# A nanobody against a BLUF domain, swap by swap

The target is a BLUF domain-containing protein from Sphingobacteriaceae, part of a family known for sensing blue light with a flavin. The site in question is a patch of beta strands bordered by loops and helices.

Target sequence: MYFLIYTSYAKSTNEQMLSVLLVQAREKNKACGITGMLLYVRGTFIQLIEGEQAQVKSLYKVIQRDERHLAPVVLMEGEIAERFFSNWSMGYKSISAEQLASEESYKCLNSPSEENKHEIIQLFRILLNEHANYLPVENSFR

Starting nanobody: QVQLVETGGGLVQPGGSLRLSCTASGFKFSDYSSTWYRQAPGKQRELVAVIQASDGRTNYTDSVRGRFTISRDNTKNMVYLQMNSLKPEDTAVYYCNVQLNFSWGQGTQVTVSS

Modelled complex:
């Protein structure tokens, strides 16, 4: 199993464009066995995708050519024992910059490394579950 | 912490030129793409230009393409916006930023008026 996290700039803040993007992403991801999470923060996409390595890398090449965003850059990628978001063809959250900055681990996105990989993944889990003061947690990441 | 300081704004006549500068500190500048945004009175802040850290590719919003040029200098930790053929609709506060930073500097005012 493989994962990849990237960030990019949305060309438009148009919610209709985001709705179309999400429908297309979810359909393609189901067909390719991809799961993941997309965050949208003040014109920035931050996305985690996971699945078989060949499928993840193939999908990222498509993402790099997508005209709906600019300047994609990989923050982190690697092998994983199991999926982090297995129930999500593509989870989505639109959050404010203030909400993102309120999470202690958001600073890890600016300096991603093997040492803070767990904290970055936990950030996505927390943001996906916006009412969760509760996550069944640490054993899922070992 | 990331610190961003924009300079070079001013009052200019239509058809004129300005060069905006941005100094950036508190992060590894060479690893992160840089942007210029602008905000006109009563409007939302909009993306103007992007320069990618990885390969230096640039992109622009349609209204400025061919008139504005984004560039960067990694040795000085600086981002620039060369603005040519300025129009009254370019009047705005201009902000630089870097990838994954969501805090804004003070910006620099550009006013295009006769």
């Amino acid at each position: 199993m493989y994962f990849l996290i990237y960030t990019s700039y949305a060309k438009s803040t148009n919610e209709q464009m985001l709705s179309v993007l999400l429908v297309q992403a979810r359909e393609k991801n189901k067909a390719c066995g991809i799961t993941g999470m997309l965050l949208y923060v003040r014109g920035t996409f931050i996305q985690l995708i996971e699945g078989e390595q060949a499928q993840v890398k193939s999908l990222y090449k498509v993402i790099q050519r997508d005209e709906r965003h600019l300047a994609p850059v990989v923050l982190m990628e690697g092998e994983i024992a199991e999926r982090f978001f297995s129930n999500w063809s593509m989870g989505y959250k639109s959050i404010s910059a203030e909400q993102l900055a309120s999470e202690e681990s958001y600073k890890c996105l600016n300096s991603p490394s093997e040492e803070n990989k767990h904290e970055i993944i936990q950030l996505f889990r927390i943001l996906l579950n916006e009412h969760a003061n509760y996550l069944p947690v640490e054993n899922s990441f070992r | 912490q990331v610190q961003l300081v924009e300079t070079g704004g001013g009052l200019v006549q239509p058809g004129g030129s300005l060069r905006l500068s941005c100094t950036a500190s508190g992060f590894k500048f060479s690893d992160y793409s840089s942007t210029w945004y602008r905000q006109a009175p009563g409007k939302q802040r909009e993306l103007v230009a992007v320069i990618q850290a990885s390969d230096g590719r640039t992109n622009y919003t349609d209204s400025v393409r061919g008139r504005f040029t984004i560039s960067r200098d990694n040795t000085k930790n600086m981002v620039y916006l060369q603005m040519n053929s300025l129009k009254p609709e370019d009047t705005a506060v201009y902000y630089c930023n870097v990838q994954l930073n969501f805090s804004w500097g003070q910006g620099t005012q550009v006013t295009v008026s006769s």

Residues are numbered sequentially along each chain, with no antibody numbering scheme. Nothing here is measured: every structure and every effect on binding is a computational prediction. Each mutant is made from the best design so far, and all swaps are in the binder.

## The contacts around target Y9

Carrying T35→M in CDR1, the binder is predicted to bind less well than the starting design. Its threonine rests against target Y9, whereas the methionine mutant cannot be placed reliably on the target. The longer side chain may simply lack room, so T35 stays.

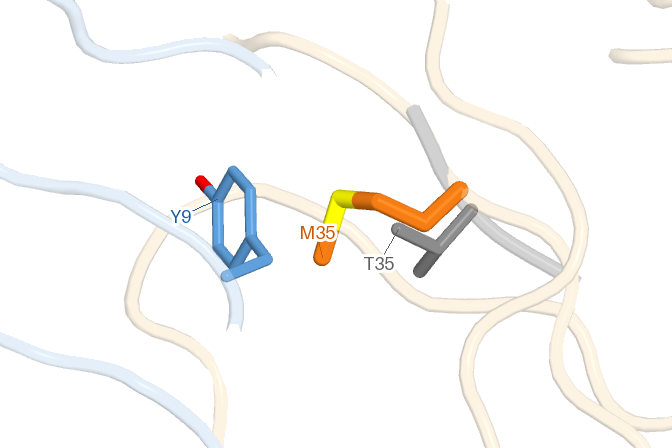
T35→M beside target Y9, with the old side chain in gray, the new one in orange and the target in blue. These views use one predicted model apiece and draw its polar contacts as dashes; the description keeps to bonds found in a majority of the models.

V50→M + F102→L gives a worse predicted binder. In CDR2, V50 also touches target Y9. In CDR3, F102 lies against target V41, T44, A97 and L100, and its backbone hydrogen-bonds to target R42. The mutant has no dependable docked structure. Both replacements are still hydrophobic, which suggests that shape matters, though either swap could be responsible.

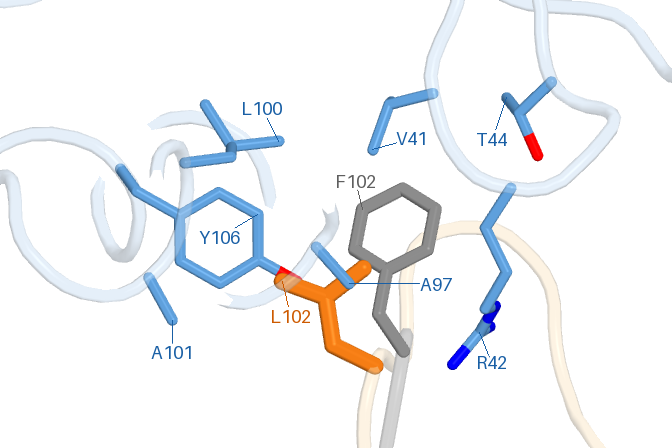
F102→L among target V41, R42, T44, A97, L100 and Y106.

## The hydrophobic side chains of CDR3

Set against the best design so far, L100→A comes out worse in predicted binding. The binder's leucine reaches target T7, I46, L75 and L109, a largely nonpolar cluster. With alanine, the model finds no convincing placement, plausibly because a lone methyl group leaves that space unfilled.

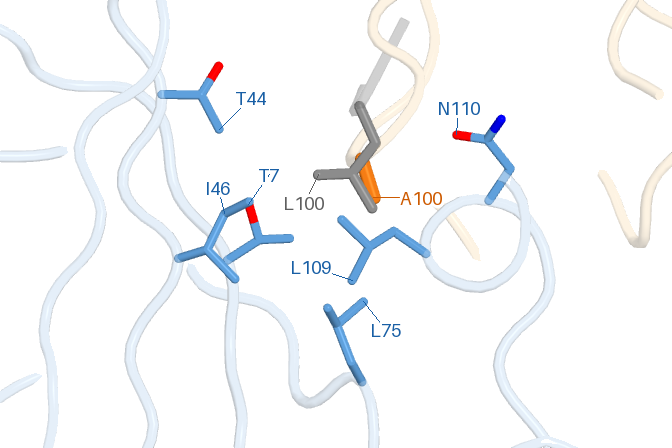
Binder L100→A facing target T7, I46, L75 and L109.

With F102→N, the binder is expected to hold the target far less tightly. A broad aromatic ring gives way to a small polar amide, and no clear binding mode remains. Asparagine is probably a poor match for nonpolar neighbors such as target V41 and A97, since it must shed water and gets little in return.

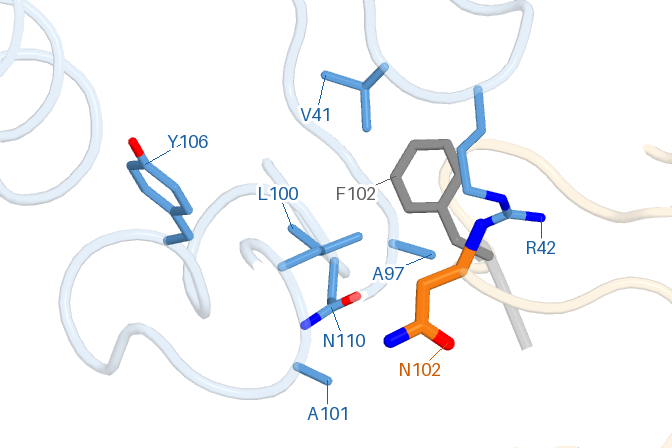
F102→N near target V41, R42, A97, L100 and Y106.

## CDR2 and the loop at target L70

Carrying N59→S, the binder improves in predicted binding, and this mutant becomes the best design so far. Both side chains touch target L70, so the differences lie elsewhere. Binder L47, in the framework, now meets target L70, and binder V50 reaches target A71. Meanwhile, CDR3 gives up some packing against target Y9, T7 and L100. The smaller serine may let CDR2 settle closer to the target loop.

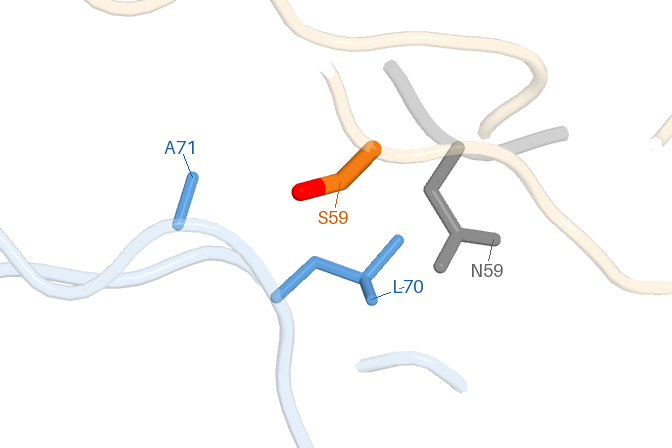
N59→S beside target L70 and A71.

Q52→L makes for a weaker binder in the model. Leucine touches target A71 just as glutamine does, and binder F102 even recovers its contact with target L100, so the contacts do not explain the decline. A polar side chain may be preferable beside the backbone of this loop.

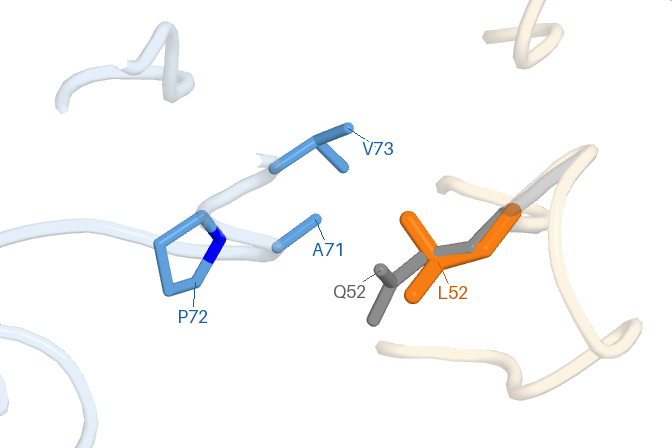
Q52→L next to target A71, P72 and V73.

## CDR3 and CDR1 along the helices

Compared with the best design so far, F102→T is predicted to bind far worse. The phenylalanine spans target V41, R42, T44, A97 and Y106, while the threonine mutant finds no reliable position. Leucine and asparagine also appear here in weaker designs, consistent with a surface that needs a large, flat side chain to cover it.

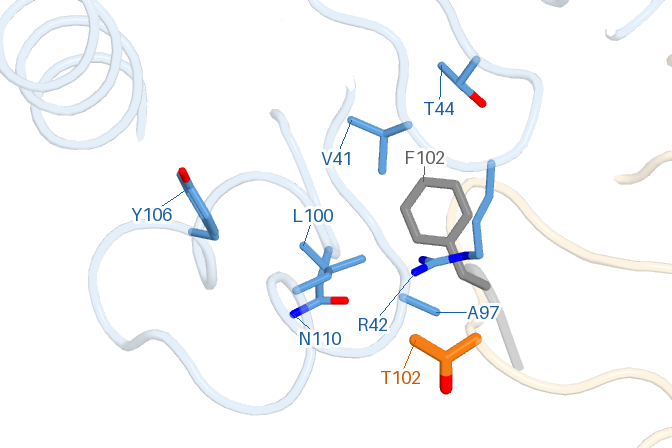
F102→T among target V41, R42, T44, A97 and Y106.

With Y32→K in CDR1, the binder is predicted to grip the target more tightly, and the swap is carried forward alongside S59. Tyrosine leans on target N110 and hydrogen-bonds to its backbone. Lysine keeps that bond and trades the packing for another hydrogen bond to N110, while binder F102 regains target L100. A flexible hydrogen-bond donor seems to suit this polar spot better than a bulky ring.

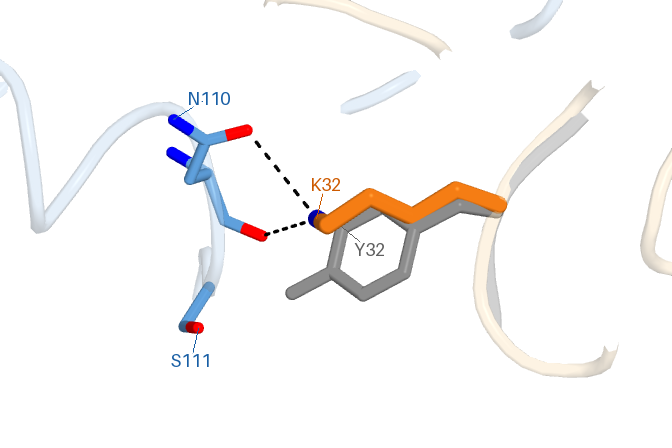
Y32→K beside target N110 and S111.

## The pocket around target I46, L75 and L109

Carrying L100→Y, the binder is severely impaired in computed binding. In the best design so far, the leucine nestles among target I46, L75, L109 and N110, with a hydrogen bond from its backbone to target Y106. The tyrosine mutant cannot be docked with any certainty. Its rigid ring and hydroxyl are probably too much for this pocket.

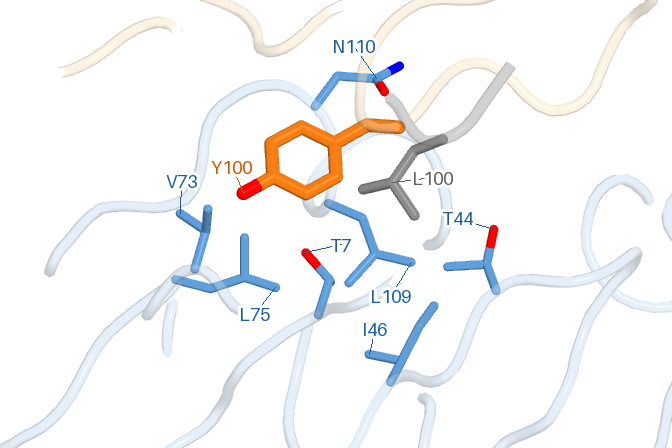
Binder L100→Y among target I46, V73, L75, L109 and N110.

V50→F + L100→M yields a much poorer predicted binder. F50 keeps valine's contacts with target Y9 and A71. M100 retains target I46, L109 and the bond to Y106, but lets go of L75 and N110. Elsewhere, binder K32 loses its bond to the target N110 backbone, and binder Q52 and S59 lose target A71 and L70. Such scattered losses suggest that the whole binder shifts, although neither swap can be singled out.

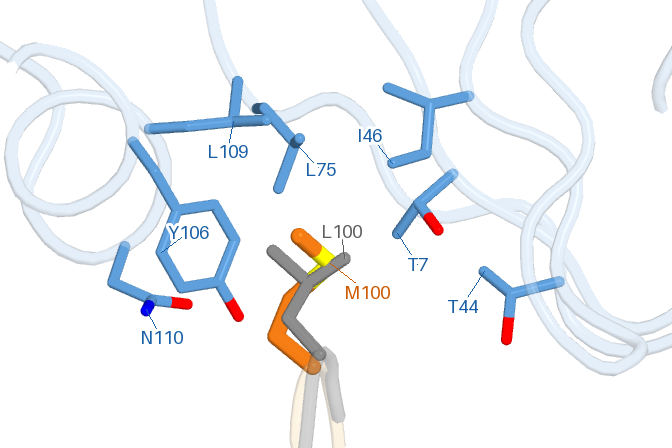
Binder L100→M with target I46, L75, Y106, L109 and N110.

Next to the best design so far, S59→G + L100→G is modelled as far weaker. The swaps remove both the serine that touches target L70 and the leucine that fills the pocket, and no trustworthy complex emerges. Glycine also loosens the backbone, so lost packing and added flexibility could both contribute.

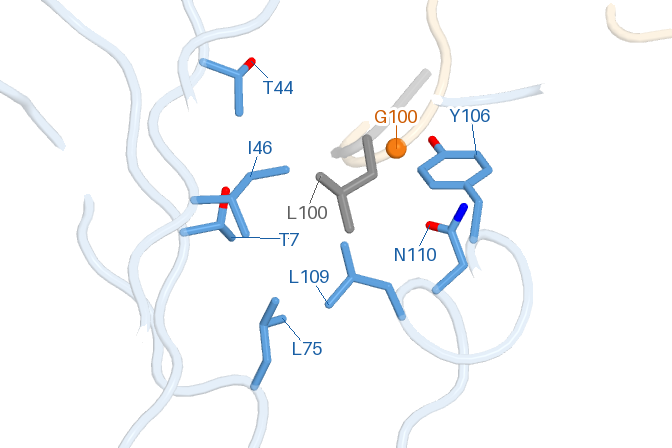
Binder L100→G, laid onto the earlier design's pose, near target I46, L75, Y106 and L109.

With L100→A, now in the design carrying K32 and S59, the binder is expected to bind far less tightly. Once again, trimming the leucine leaves its placement uncertain. The improvements in CDR1 and CDR2 apparently cannot make up for lost packing against target I46, L75 and L109.

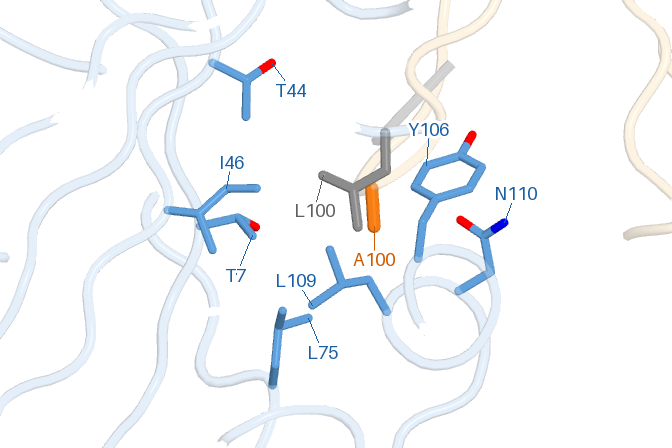
Binder L100→A with target I46, L75, Y106, L109 and N110.

## Across the three binding loops

Carrying Q52→N + T58→A in CDR2, the binder gains in predicted affinity, and both swaps are kept. N52 still touches target A71 and adds a hydrogen bond to the backbone of target P72. Position 58 makes no lasting contact as either residue. Binder V50 picks up target L70, while binder Q44 loses a hydrogen bond to target T13 and binder L47 leaves target Y9. The shorter amide's new bond is an appealing explanation, but neither swap is tested alone.

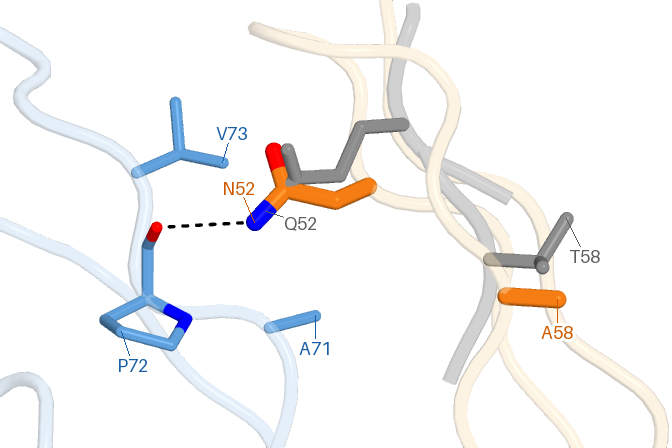
Q52→N + T58→A with target A71, P72 and V73.

D31→G brings essentially no change in predicted binding and is not kept. Neither residue at this CDR1 position engages the target consistently. A close approach between two positive charges, binder R65 and target K11, disappears without evident benefit.

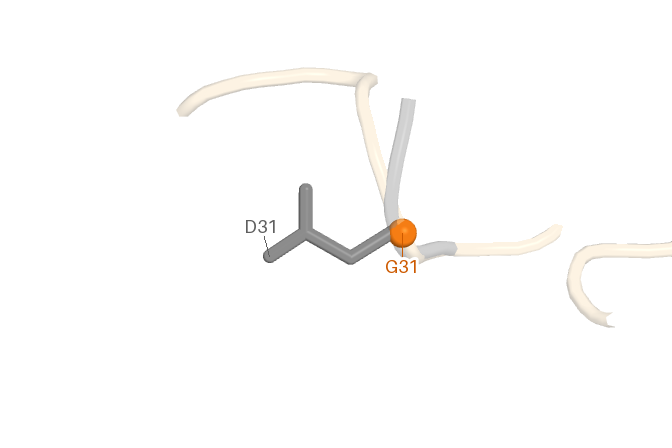
D31→G, with no target residue close enough to be drawn.

Relative to the best design so far, S59→D + L100→V is computed to bind far worse. Aspartate touches target L70 as serine does. Valine keeps target L109, N110 and the bond to Y106, and picks up T7, but no longer reaches I46 or L75. New contacts from binder Q99 to target Y9 and binder W104 to target R42 do not compensate. A poorly filled pocket would fit the other swaps at position 100, though a charge beside target L70 could also hurt.

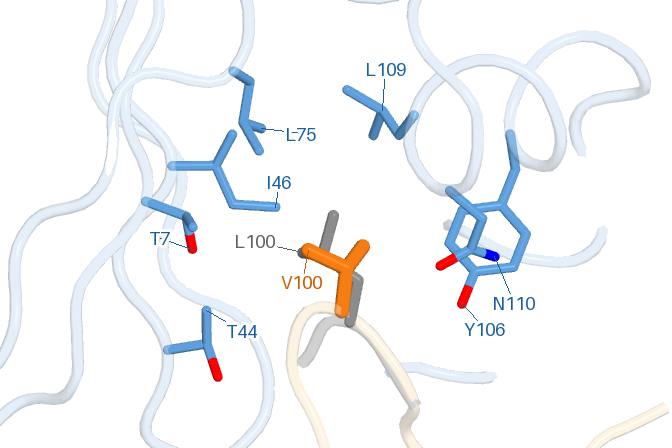
Binder L100→V with target T7, I46, L75, Y106, L109 and N110.

With S103→G in CDR3, the binder is predicted to hold the target much as before, so serine stays. Neither residue has a persistent contact with the target. Binder Q99 gains hydrogen bonds to target N110, and binder R65 moves away from target K11, a reminder that better-looking contacts need not improve a prediction.

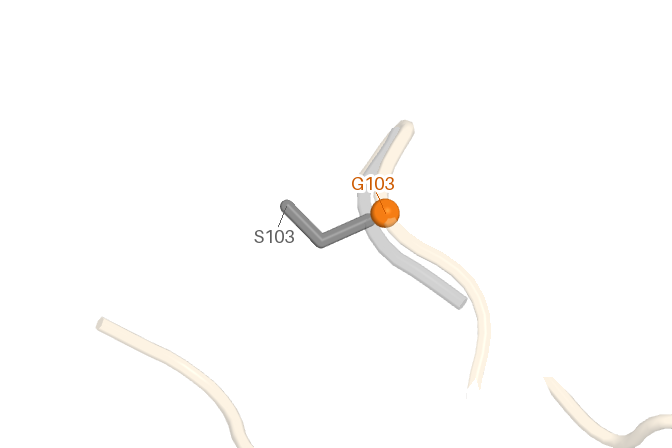
S103→G, with no target residue near enough to be shown.

## The whole interface

The best design overall carries Y32→K + Q52→N + T58→A + N59→S. It is predicted to bind far better than the starting nanobody, and its interface is modelled with confidence.

Final sequence: QVQLVETGGGLVQPGGSLRLSCTASGFKFSDKSSTWYRQAPGKQRELVAVINASDGRASYTDSVRGRFTISRDNTKNMVYLQMNSLKPEDTAVYYCNVQLNFSWGQGTQVTVSS

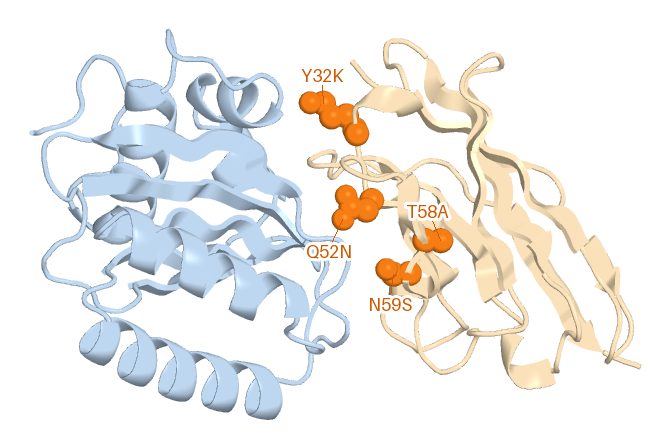
The final complex, with the target in pale blue, the binder in pale orange and the side chains that differ from the start as orange spheres.

The predictions favor a binder anchored by two hydrophobic CDR3 side chains: leucine at position 100, reaching target I46, L75 and L109, and phenylalanine at 102, covering the surface around target V41, A97 and Y106. Every mutant that alters either one fares worse, even when the replacement is also hydrophobic.

Around these anchors, they favor lysine at binder position 32 to hydrogen-bond with target N110, and a small serine at 59 beside target L70. Asparagine at 52, tested only together with alanine at 58, offers a short polar link to the backbone of target P72. Glycine at binder position 31 or 103 makes little difference.

The predictions argue against leucine at binder position 52 and extra bulk facing target Y9, at binder position 35 and possibly 50. Above all, they argue against shrinking or reshaping either CDR3 anchor.